# Side-chain chemistry at an antibody interface with an MSP domain

The site considered here, on an MSP domain-containing protein from Thermoprotei, posed a problem of mixed chemistry. Its strands and loops set acidic and basic side chains among aromatic and aliphatic ones, so a binder had to cover nonpolar surface while compensating charged groups for the water it displaced.

The target sequence was: MGVPEISIERTRSGIRITNRSRDRVRIISVSLSYRYTVASTSSRSDQPYASRIGSEKSSLMRDLDPGSSIDIDFDLPEMLVSAEVVVERGKERHVVSRSFV

The starting antibody Fv was: VH: QVQLVQSGAEVKKPGSSVKVSCKASGGSTFGLIISWVRQAPGQGLEYLGWILITRGITKYNEKFKGRVTITADKSTSTAYMELSSLRSEDTAVYYCARAGSYVDPENNFLQYWGQGTMVTVSS VL: DVVMTQSPLSLPVTLGQPASISCRSSQSLLDDHGITYLYWFQQRPGQSPRRLIYKGSNRSSGVPDRFSGSGSGTDFTLKISRVEAEDVGVYYCMQRFESPYTFGQGTKLEIK

Predicted structure:
């Protein structure tokens, strides 16, 4: 079997994961990557801020029926760069990723 | 079990500052965000801002920007709210609250609250 | 800021009777994915707030099914199908659509 069809969409408060396949799957984990700004360590006056990437991972272990969705909240939804979802169908695990930039 | 434990009550003079702590324990630490809300005596609730503990990223209610500073110590899972240039109008109970577990469908935004910290500003 | 307006501000109710609390927002709280960013909280006397309803109509864990939230766009209602003595307190709606998050002024529910 190939990779299960899973869609990942931005919502106002995070992401929505939808099982678009015909099979029940299990969402094992979700990793959210986001961009944030820190004060620059450069001595240049024209570069007061630097951009960095953070990541937060959560283990869900949640079954998701065909056509069903699960919402993952995160208060930095406009800062989200990408999501990575580990999904299991049968005894096989797959990684599904989505870039939002 | 998720718990938020806040520092004890404070009595302050006008023009001083106060720093309230909120220690989180139990539950998942994924996307741990601590929100701060206050309630003046006999009044409603007012949102102050939040912090993502792992990175120190904050968002403030602009009404309080310049007087409120929210910080964190991720090694102890503790958030702090400091309010400066205190006025009598800042007399309130200050609450922290969190998103609980990473798990949706319950969507745990502001599901768990601290016990509140009374801050009294008087001459 | 999004203004949240509750009605009534004081609600005396007879035990066992229904109660209804209205909340209106100054702008729509509905996003492009059909999510409504409206929350309801209960504050019993001397206690911290307790979340009752999240995202318009979803009951939080441990909230009795006599509580229900409904509404569209800008007009929202919290209903209690049969008021019990433990329901005494102040009820707040809150929007999470736009920062800063804002609360309604509260509705005090009392047993008459």
């Amino acid at each position: 079997m190939g990779v299960p069809e899973i869609s990942i969409e931005r919502t106002r408060s995070g992401i929505r994961i939808t099982n678009r396949s015909r099979d029940r799957v299990r969402i094992i984990s979700v990793s959210l990557s986001y961009r944030y700004t820190v004060a620059s360590t450069s001595s240049r006056s024209d570069q007061p801020y630097a951009s960095r990437i953070g990541s937060e991972k959560s283990s869900l272990m949640r079954d998701l029926d065909p056509g069903s969705s699960i919402d993952i909240d995160f208060d930095l939804p406009e800062m989200l760069v990408s999501a990575e979802v580990v999904v299991e169908r049968g005894k096989e695990r797959h990684v599904v990723s989505r870039s939002f930039v | 079990q998720v718990q938020l434990v806040q520092s004890g009550a404070e009595v302050k003079k006008p023009g001083s500052s106060v720093k309230v702590s909120c220690k989180a324990s139990g539950g998942s630490t994924f996307g741990l965000i601590i929100s701060w809300v206050r309630q003046a005596p006999g009044q409603g609730l007012e949102y102050l801002g939040w912090i993502l503990i792992t990175r120190g990223i904050t968002k403030y209610n602009e009404k309080f920007k310049g007087r409120v500073t929210i910080t964190a110590d991720k090694s102890t899972s503790t958030a702090y709210m400091e309010l400066s240039s205190l006025r009598s109008e800042d007399t309130a109970v200050y609450y922290c609250a969190r998103a609980g577990s990473y798990v949706d469908p319950e969507n745990n935004f502001l599901q768990y609250w601290g016990q509140g910290t009374m801050v009294t500003v008087s001459s | 800021d999004v203004v949240m307006t509750q009605s009534p501000l004081s609600l005396p109710v007879t035990l066992g009777q229904p109660a209804s609390i209205s909340c209106r927002s100054s702008q729509s709280l509905l996003d492009d994915h059909g999510i409504t960013y409206l929350y309801w909280f209960q504050q019993r006397p001397g206690q911290s707030p307790r979340r009752l309803i999240y995202k318009g109509s979803n009951r939080s864990s441990g909230v009795p099914d006599r509580f229900s939230g409904s509404g569209s766009g800008t007009d929202f209602t919290l209903k209690i199908s049969r008021v019990e003595a433990e329901d005494v307190g102040v009820y707040y709606c809150m929007q999470r659509f736009e920062s800063p998050y804002t609360f309604g002024q509260g509705t005090k529910l009392e047993i008459k």

All structures and effects on binding were computed, and none was measured. Binder residues are marked HC (heavy chain) or LC (light chain), and unmarked residues belong to the target. Numbering is sequential along each chain and follows no antibody scheme. Each round applied its swaps to the best design so far, called the template, and was judged against it.

## 1. HC Arg55

Swapping HC arginine 55 to tyrosine reduced predicted binding, and the template stood. The arginine had lain against target Tyr34 and Tyr36 and hydrogen-bonded to Tyr34. The tyrosine touched both rings and Gly54 but lost that bond, while HC Asn107 lost its bond to Asp73. Aromatic contact apparently could not replace a charged, hydrogen-donating guanidinium group.

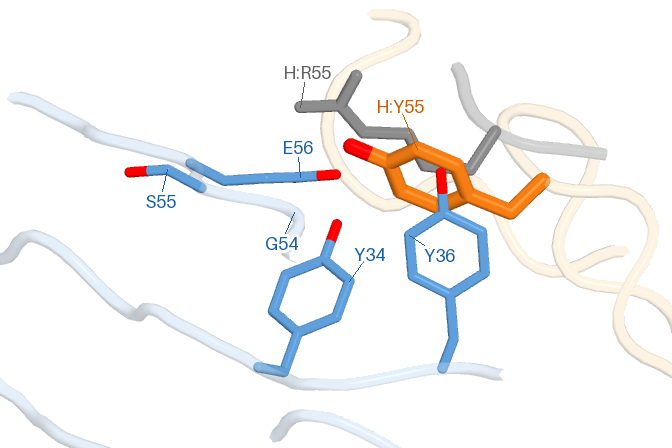
HC arginine 55 (gray) to tyrosine (orange), with target Tyr34, Tyr36, Gly54, Ser55 and Glu56 in blue. Only one of the repeated predictions is pictured each time, with dashes for its possible hydrogen bonds; the text counts only contacts that most of the models share.

## 2. HC Asp104

The swap of HC aspartate 104 to leucine was predicted to be damaging and was dropped. It removed a negative charge near target Asp71, but the leucine only grazed Arg62. Elsewhere, HC Phe30 left Leu32 and Ser58, and LC Asp31 left Arg12. These losses may have outweighed any relief from repulsion.

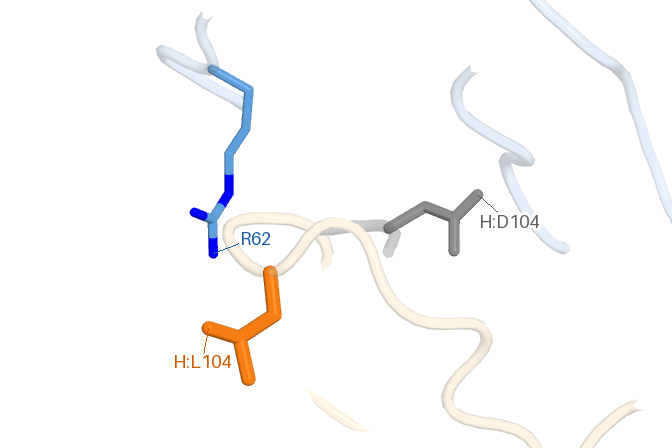
HC aspartate 104 to leucine near target Arg62, with the old binder overlaid on the new pose.

## 3. HC Asn108

Changing HC asparagine 108 to serine improved predicted binding, and this variant became the template. Neither side chain touched the target consistently, and the only other difference was that HC Trp50 ceased to rest on Asp75. The contacts did not explain the gain.

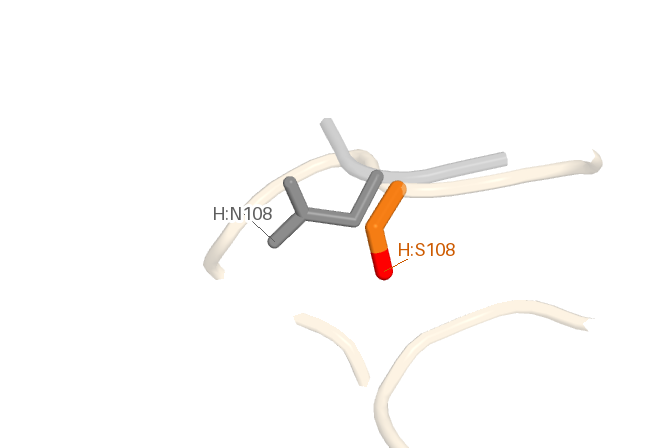
HC asparagine 108 to serine, with no target residue near enough to draw.

## 4. HC Pro105 and LC His33

Together, HC proline 105 to serine and LC histidine 33 to asparagine were predicted to weaken binding greatly and were discarded. The proline had only brushed Arg62, whereas the histidine had touched Glu9 and Thr11 and hydrogen-bonded to Glu9 and, through its backbone, Arg16. The variant could not be placed reliably on the target, and neither swap could be singled out.

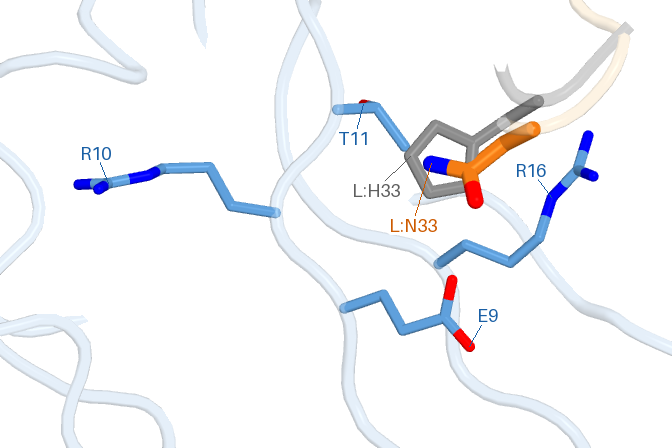
LC histidine 33 to asparagine, with target Glu9, Arg10, Thr11 and Arg16.

## 5. HC Val103 and HC Phe109

A variant combining HC valine 103 to leucine with HC phenylalanine 109 to tyrosine was inferior by the score and was not kept. The leucine reached Val30, Ser58, Leu60 and Ile72, where valine had merely grazed Ile72. Both aromatic residues stayed at the fringe of the interface near Asp75. The added nonpolar contact gave no hint of why the pair fared worse.

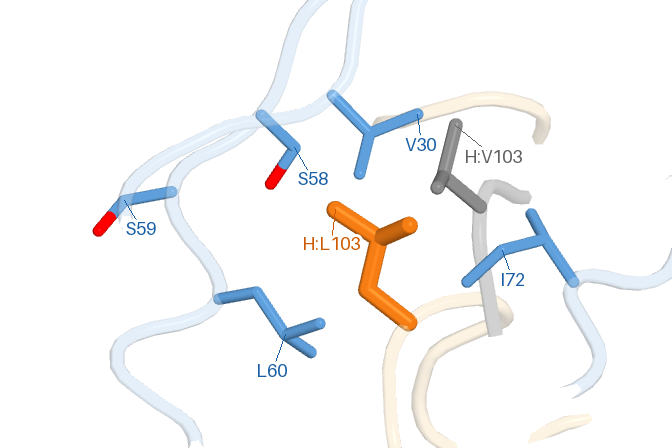
HC valine 103 to leucine among target Val30, Ser58, Leu60 and Ile72, with the old binder overlaid on the new pose.

## 6. HC Phe30 and HC Asn107

With HC phenylalanine 30 to tyrosine and HC asparagine 107 to methionine, predicted binding was sharply reduced, so the template remained. The phenylalanine had rested on Glu56, and the asparagine had lightly touched Asp71 and Asp73. No dependable model of the new complex emerged, leaving the cause unresolved.

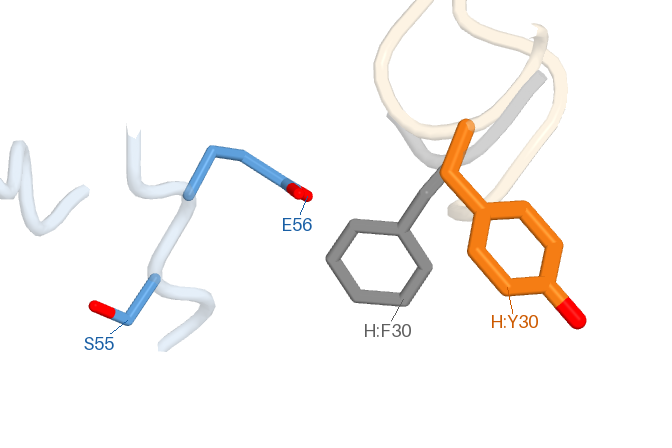
HC phenylalanine 30 to tyrosine near target Ser55 and Glu56, with the variant overlaid on the earlier pose.

## 7. LC His33

Alone, LC histidine 33 to asparagine was predicted to be highly damaging and was rejected. Asparagine preserved the hydrogen bonds to Glu9 and Arg16 and the contact with Thr11, losing only the packing against Glu9. The broader imidazole ring may have fitted this acidic neighbour better than an amide, although the visible change was small for so large an effect.

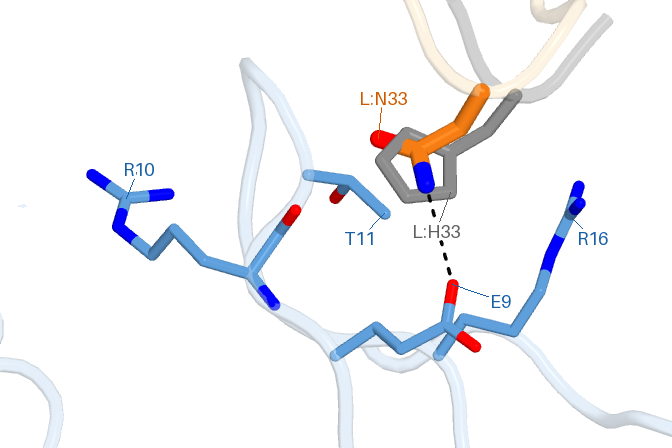
LC histidine 33 to asparagine beside target Glu9, Thr11 and Arg16.

## 8. HC Arg55

The swap of HC arginine 55 to phenylalanine greatly reduced predicted binding and was set aside. No trustworthy pose was obtained. A phenyl ring has neither charge nor a hydrogen-bond donor, so it presumably could not reproduce the arginine's hold on Tyr34 and Tyr36.

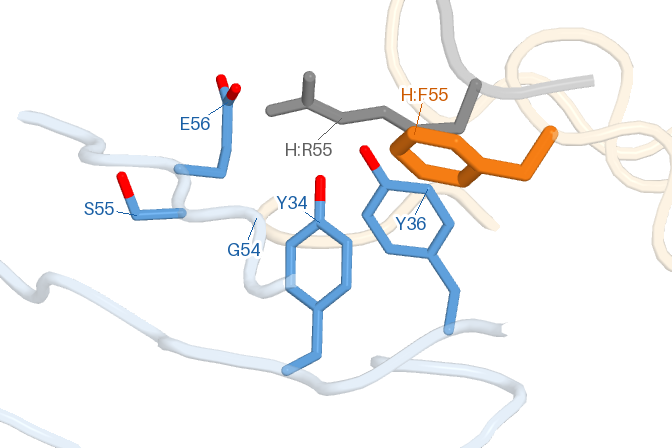
HC arginine 55 to phenylalanine, with target Tyr34, Tyr36 and Glu56.

## 9. LC Tyr37

Changing LC tyrosine 37 to glutamate was predicted to weaken binding, and the tyrosine stayed. It had lain against Arg12 and Ser13 and hydrogen-bonded to the backbone of both. Glutamate bonded only to Ser13, which also gained a bond from LC Lys55. Thinner coverage of this loop may have mattered in this template.

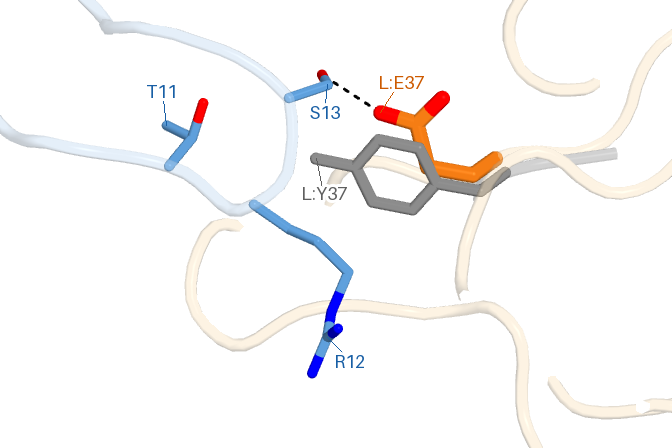
LC tyrosine 37 to glutamate beside target Thr11, Arg12 and Ser13.

## 10. LC His33 and LC Phe97

Pairing LC histidine 33 to asparagine with LC phenylalanine 97 to tyrosine gave a design inferior by the score, and neither swap was retained. Asparagine again lost the packing on Glu9, and HC Leu52 left Tyr34. The tyrosine reproduced the phenylalanine's packing and backbone hydrogen bond with Arg12. The penalty was milder than in round 7, suggesting some compensation by the tyrosine that the contacts did not reveal.

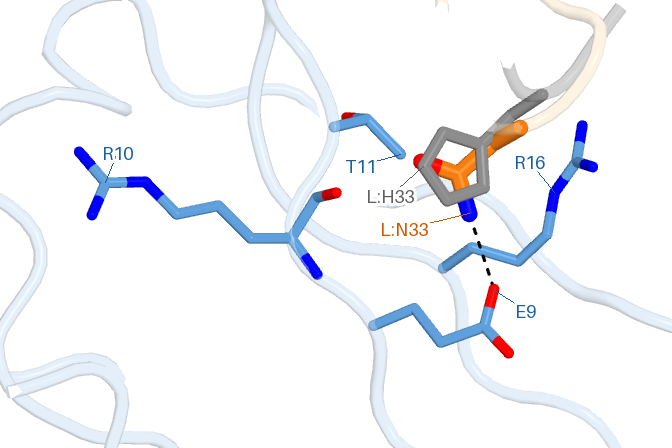
LC histidine 33 to asparagine near target Glu9, Arg10, Thr11 and Arg16.

## 11. HC Leu52 and HC Ala99

The swaps of HC leucine 52 to phenylalanine and HC alanine 99 to lysine were jointly predicted to be advantageous, and both joined HC Ser108 in the template. Where alanine had made no lasting contact, lysine formed salt bridges with Asp73 and Asp75. The phenylalanine lay against Glu56, whereas leucine had touched Tyr34. HC Asn107 also gained a hydrogen bond to the Asp71 backbone, LC Lys55 gained one to Ser13, and LC Ile35 reached Arg16. A further cation at the acidic pair was a plausible cause, but neither swap was tested alone.

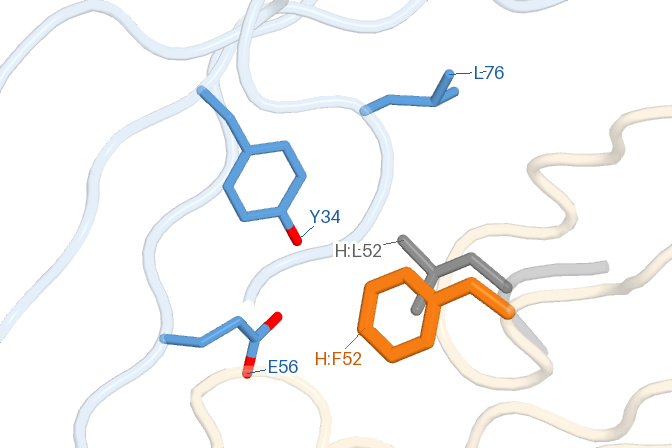
HC leucine 52 to phenylalanine, with target Tyr34, Glu56 and Leu76.

## 12. HC Arg55 and HC Pro105

Predicted binding was much reduced by HC arginine 55 to histidine with HC proline 105 to glutamate, and the pair was dropped. Histidine kept the hydrogen bond to Tyr34 and both ring contacts, but not the salt bridge that arginine made to Glu56 in this template. The glutamate gave up proline's contact with Leu60 and sat loosely by Asp71, Ile72 and Asp73, while HC Lys99 lost its bridge to Asp73. Either swap could have worsened the charge match.

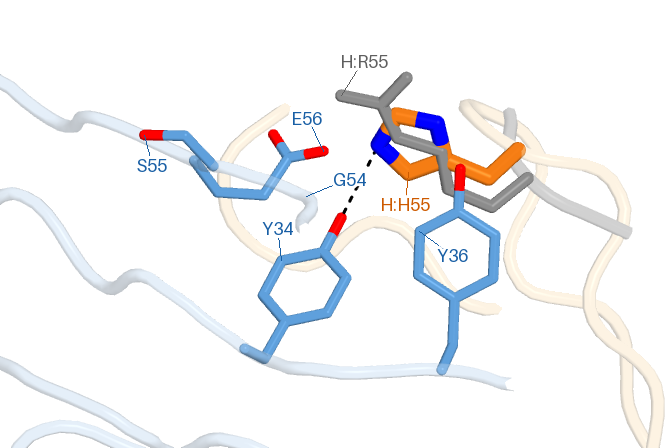
HC arginine 55 to histidine beside target Tyr34, Tyr36 and Glu56.

## 13. HC Arg55

On the updated template, HC arginine 55 to phenylalanine was predicted to be severely damaging, and arginine was retained. The ring packed against Tyr34, Tyr36 and Met79, but the hydrogen bond to Tyr34 and the salt bridge to Glu56 disappeared. HC Tyr102 also left Tyr34. New contacts elsewhere, including HC Phe52 with Leu76, apparently did not repay the lost polar interactions.

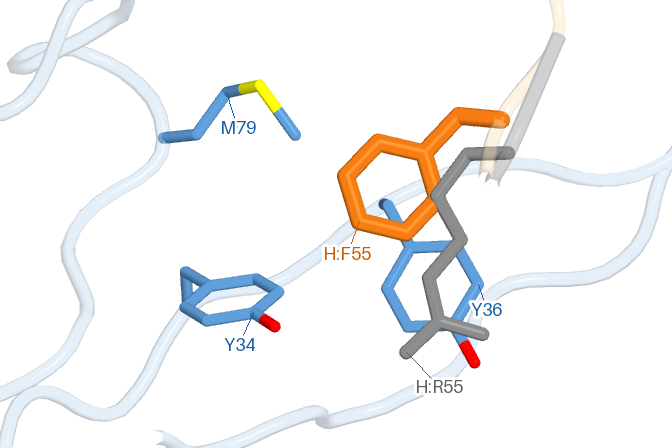
HC arginine 55 to phenylalanine near target Tyr34, Tyr36 and Met79, with the old binder overlaid on the new pose.

## 14. HC Gly31 and HC Arg55

Combining HC glycine 31 to leucine with HC arginine 55 to phenylalanine proved far inferior by the score, leaving the template in place. Unlike glycine, the leucine engaged the target, touching Phe74 and bonding to Glu56 through its backbone. The phenylalanine still met both target tyrosines but lacked arginine's polar bonds, a deficit that the leucine seemingly could not offset.

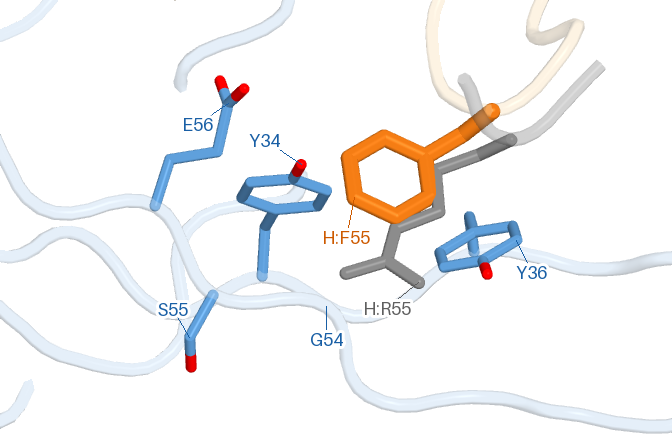
HC arginine 55 to phenylalanine among target Tyr34, Tyr36, Gly54 and Glu56.

## 15. HC Arg55 and LC His33

Made together, HC arginine 55 to phenylalanine and LC histidine 33 to asparagine were predicted to weaken binding markedly and were not adopted. The phenylalanine again traded the bonds to Tyr34 and Glu56 for contact with Met79, and the asparagine lost Glu9 altogether. HC Asp104 and HC Asn107 also lost their bonds to the backbone at Asp73 and Asp71, respectively. The result agreed with each swap's effect alone.

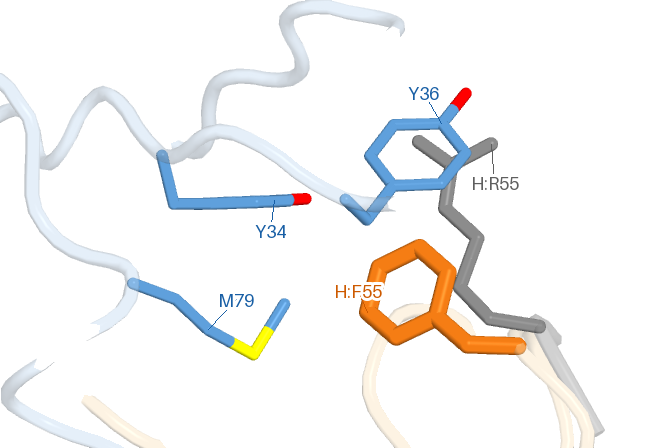
HC arginine 55 to phenylalanine beside target Tyr34, Tyr36 and Met79, with the old binder superposed on the new pose.

## 16. LC Tyr37

The swap of LC tyrosine 37 to aspartate left predicted binding essentially unchanged, and the template was kept. Aspartate only skimmed Ser13, giving up the tyrosine's packing and hydrogen bonds at Arg12 and Ser13. The contacts did not explain this tolerance, which cautioned against treating loop coverage as essential. Both the side chain and the template differed from round 9, so either might account for the contrast.

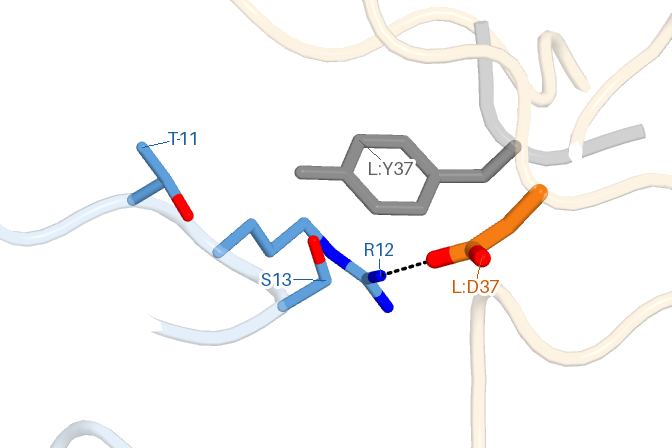
LC tyrosine 37 to aspartate, with target Thr11, Arg12 and Ser13.

## 17. HC Pro105 and LC Lys55

Swapping HC proline 105 to alanine and LC lysine 55 to tyrosine reduced predicted binding, and neither was carried forward. Alanine, which has the backbone NH that proline lacks, made a main-chain hydrogen bond with Asp71 but lost Leu60. The tyrosine kept a bond to Ser13 but could not replace lysine's salt bridge to Asp73. Either loss may have contributed.

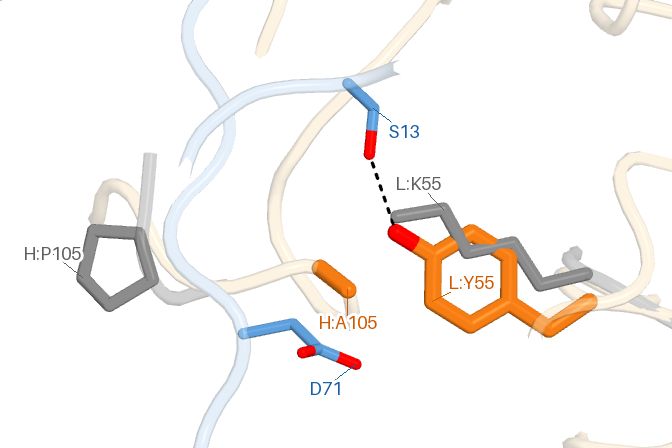
HC proline 105 to alanine and LC lysine 55 to tyrosine near target Ser13 and Asp71, with the old binder overlaid on the new pose.

## The final design and the preferences of the site

The best design came from round 11 and carried HC leucine 52 to phenylalanine, HC alanine 99 to lysine and HC asparagine 108 to serine. Its predicted binding was greatly improved over the start, and its interface was modelled with moderate confidence.

Its sequence was: VH: QVQLVQSGAEVKKPGSSVKVSCKASGGSTFGLIISWVRQAPGQGLEYLGWIFITRGITKYNEKFKGRVTITADKSTSTAYMELSSLRSEDTAVYYCARKGSYVDPENSFLQYWGQGTMVTVSS VL: DVVMTQSPLSLPVTLGQPASISCRSSQSLLDDHGITYLYWFQQRPGQSPRRLIYKGSNRSSGVPDRFSGSGSGTDFTLKISRVEAEDVGVYYCMQRFESPYTFGQGTKLEIK

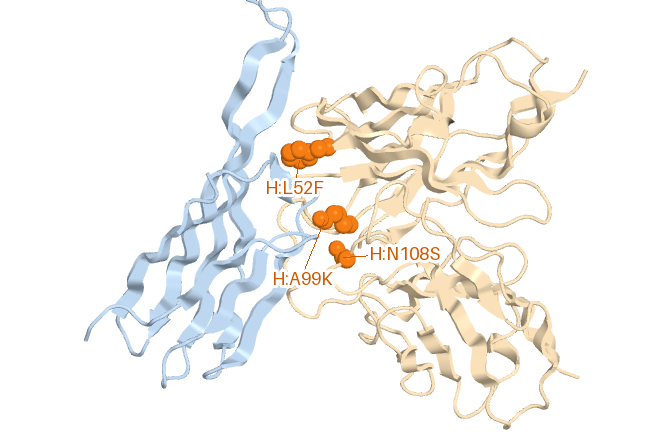
The final complex, with the target in pale blue, the binder in pale orange and the side chains that differ from the start as orange spheres.

The predictions favored cations facing the target's acids: HC Lys99 and LC Arg96 at Asp73 and Asp75, LC Lys55 at Asp73, and HC Arg55 at Glu56. The evidence was firmest for HC Arg55, which combined charge, hydrogen bonding and packing on the target tyrosines, and for LC His33, where the ring was preferred to an amide beside Glu9. Serine was favored at HC 108 for no visible reason, and HC Phe52 and HC Lys99 were supported only as a pair.

Around these positions, aromatic and aliphatic side chains supplied the modelled packing, with HC Trp50 on Asp75 and Leu76, HC Ile57 and HC Tyr102 on Tyr34, HC Pro105 on Leu60 and LC Phe97 on Arg12, although none was tested alone. The predictions argued against aromatic replacements at HC 55, against asparagine at LC 33, and more generally against gaining nonpolar contact at the expense of a salt bridge.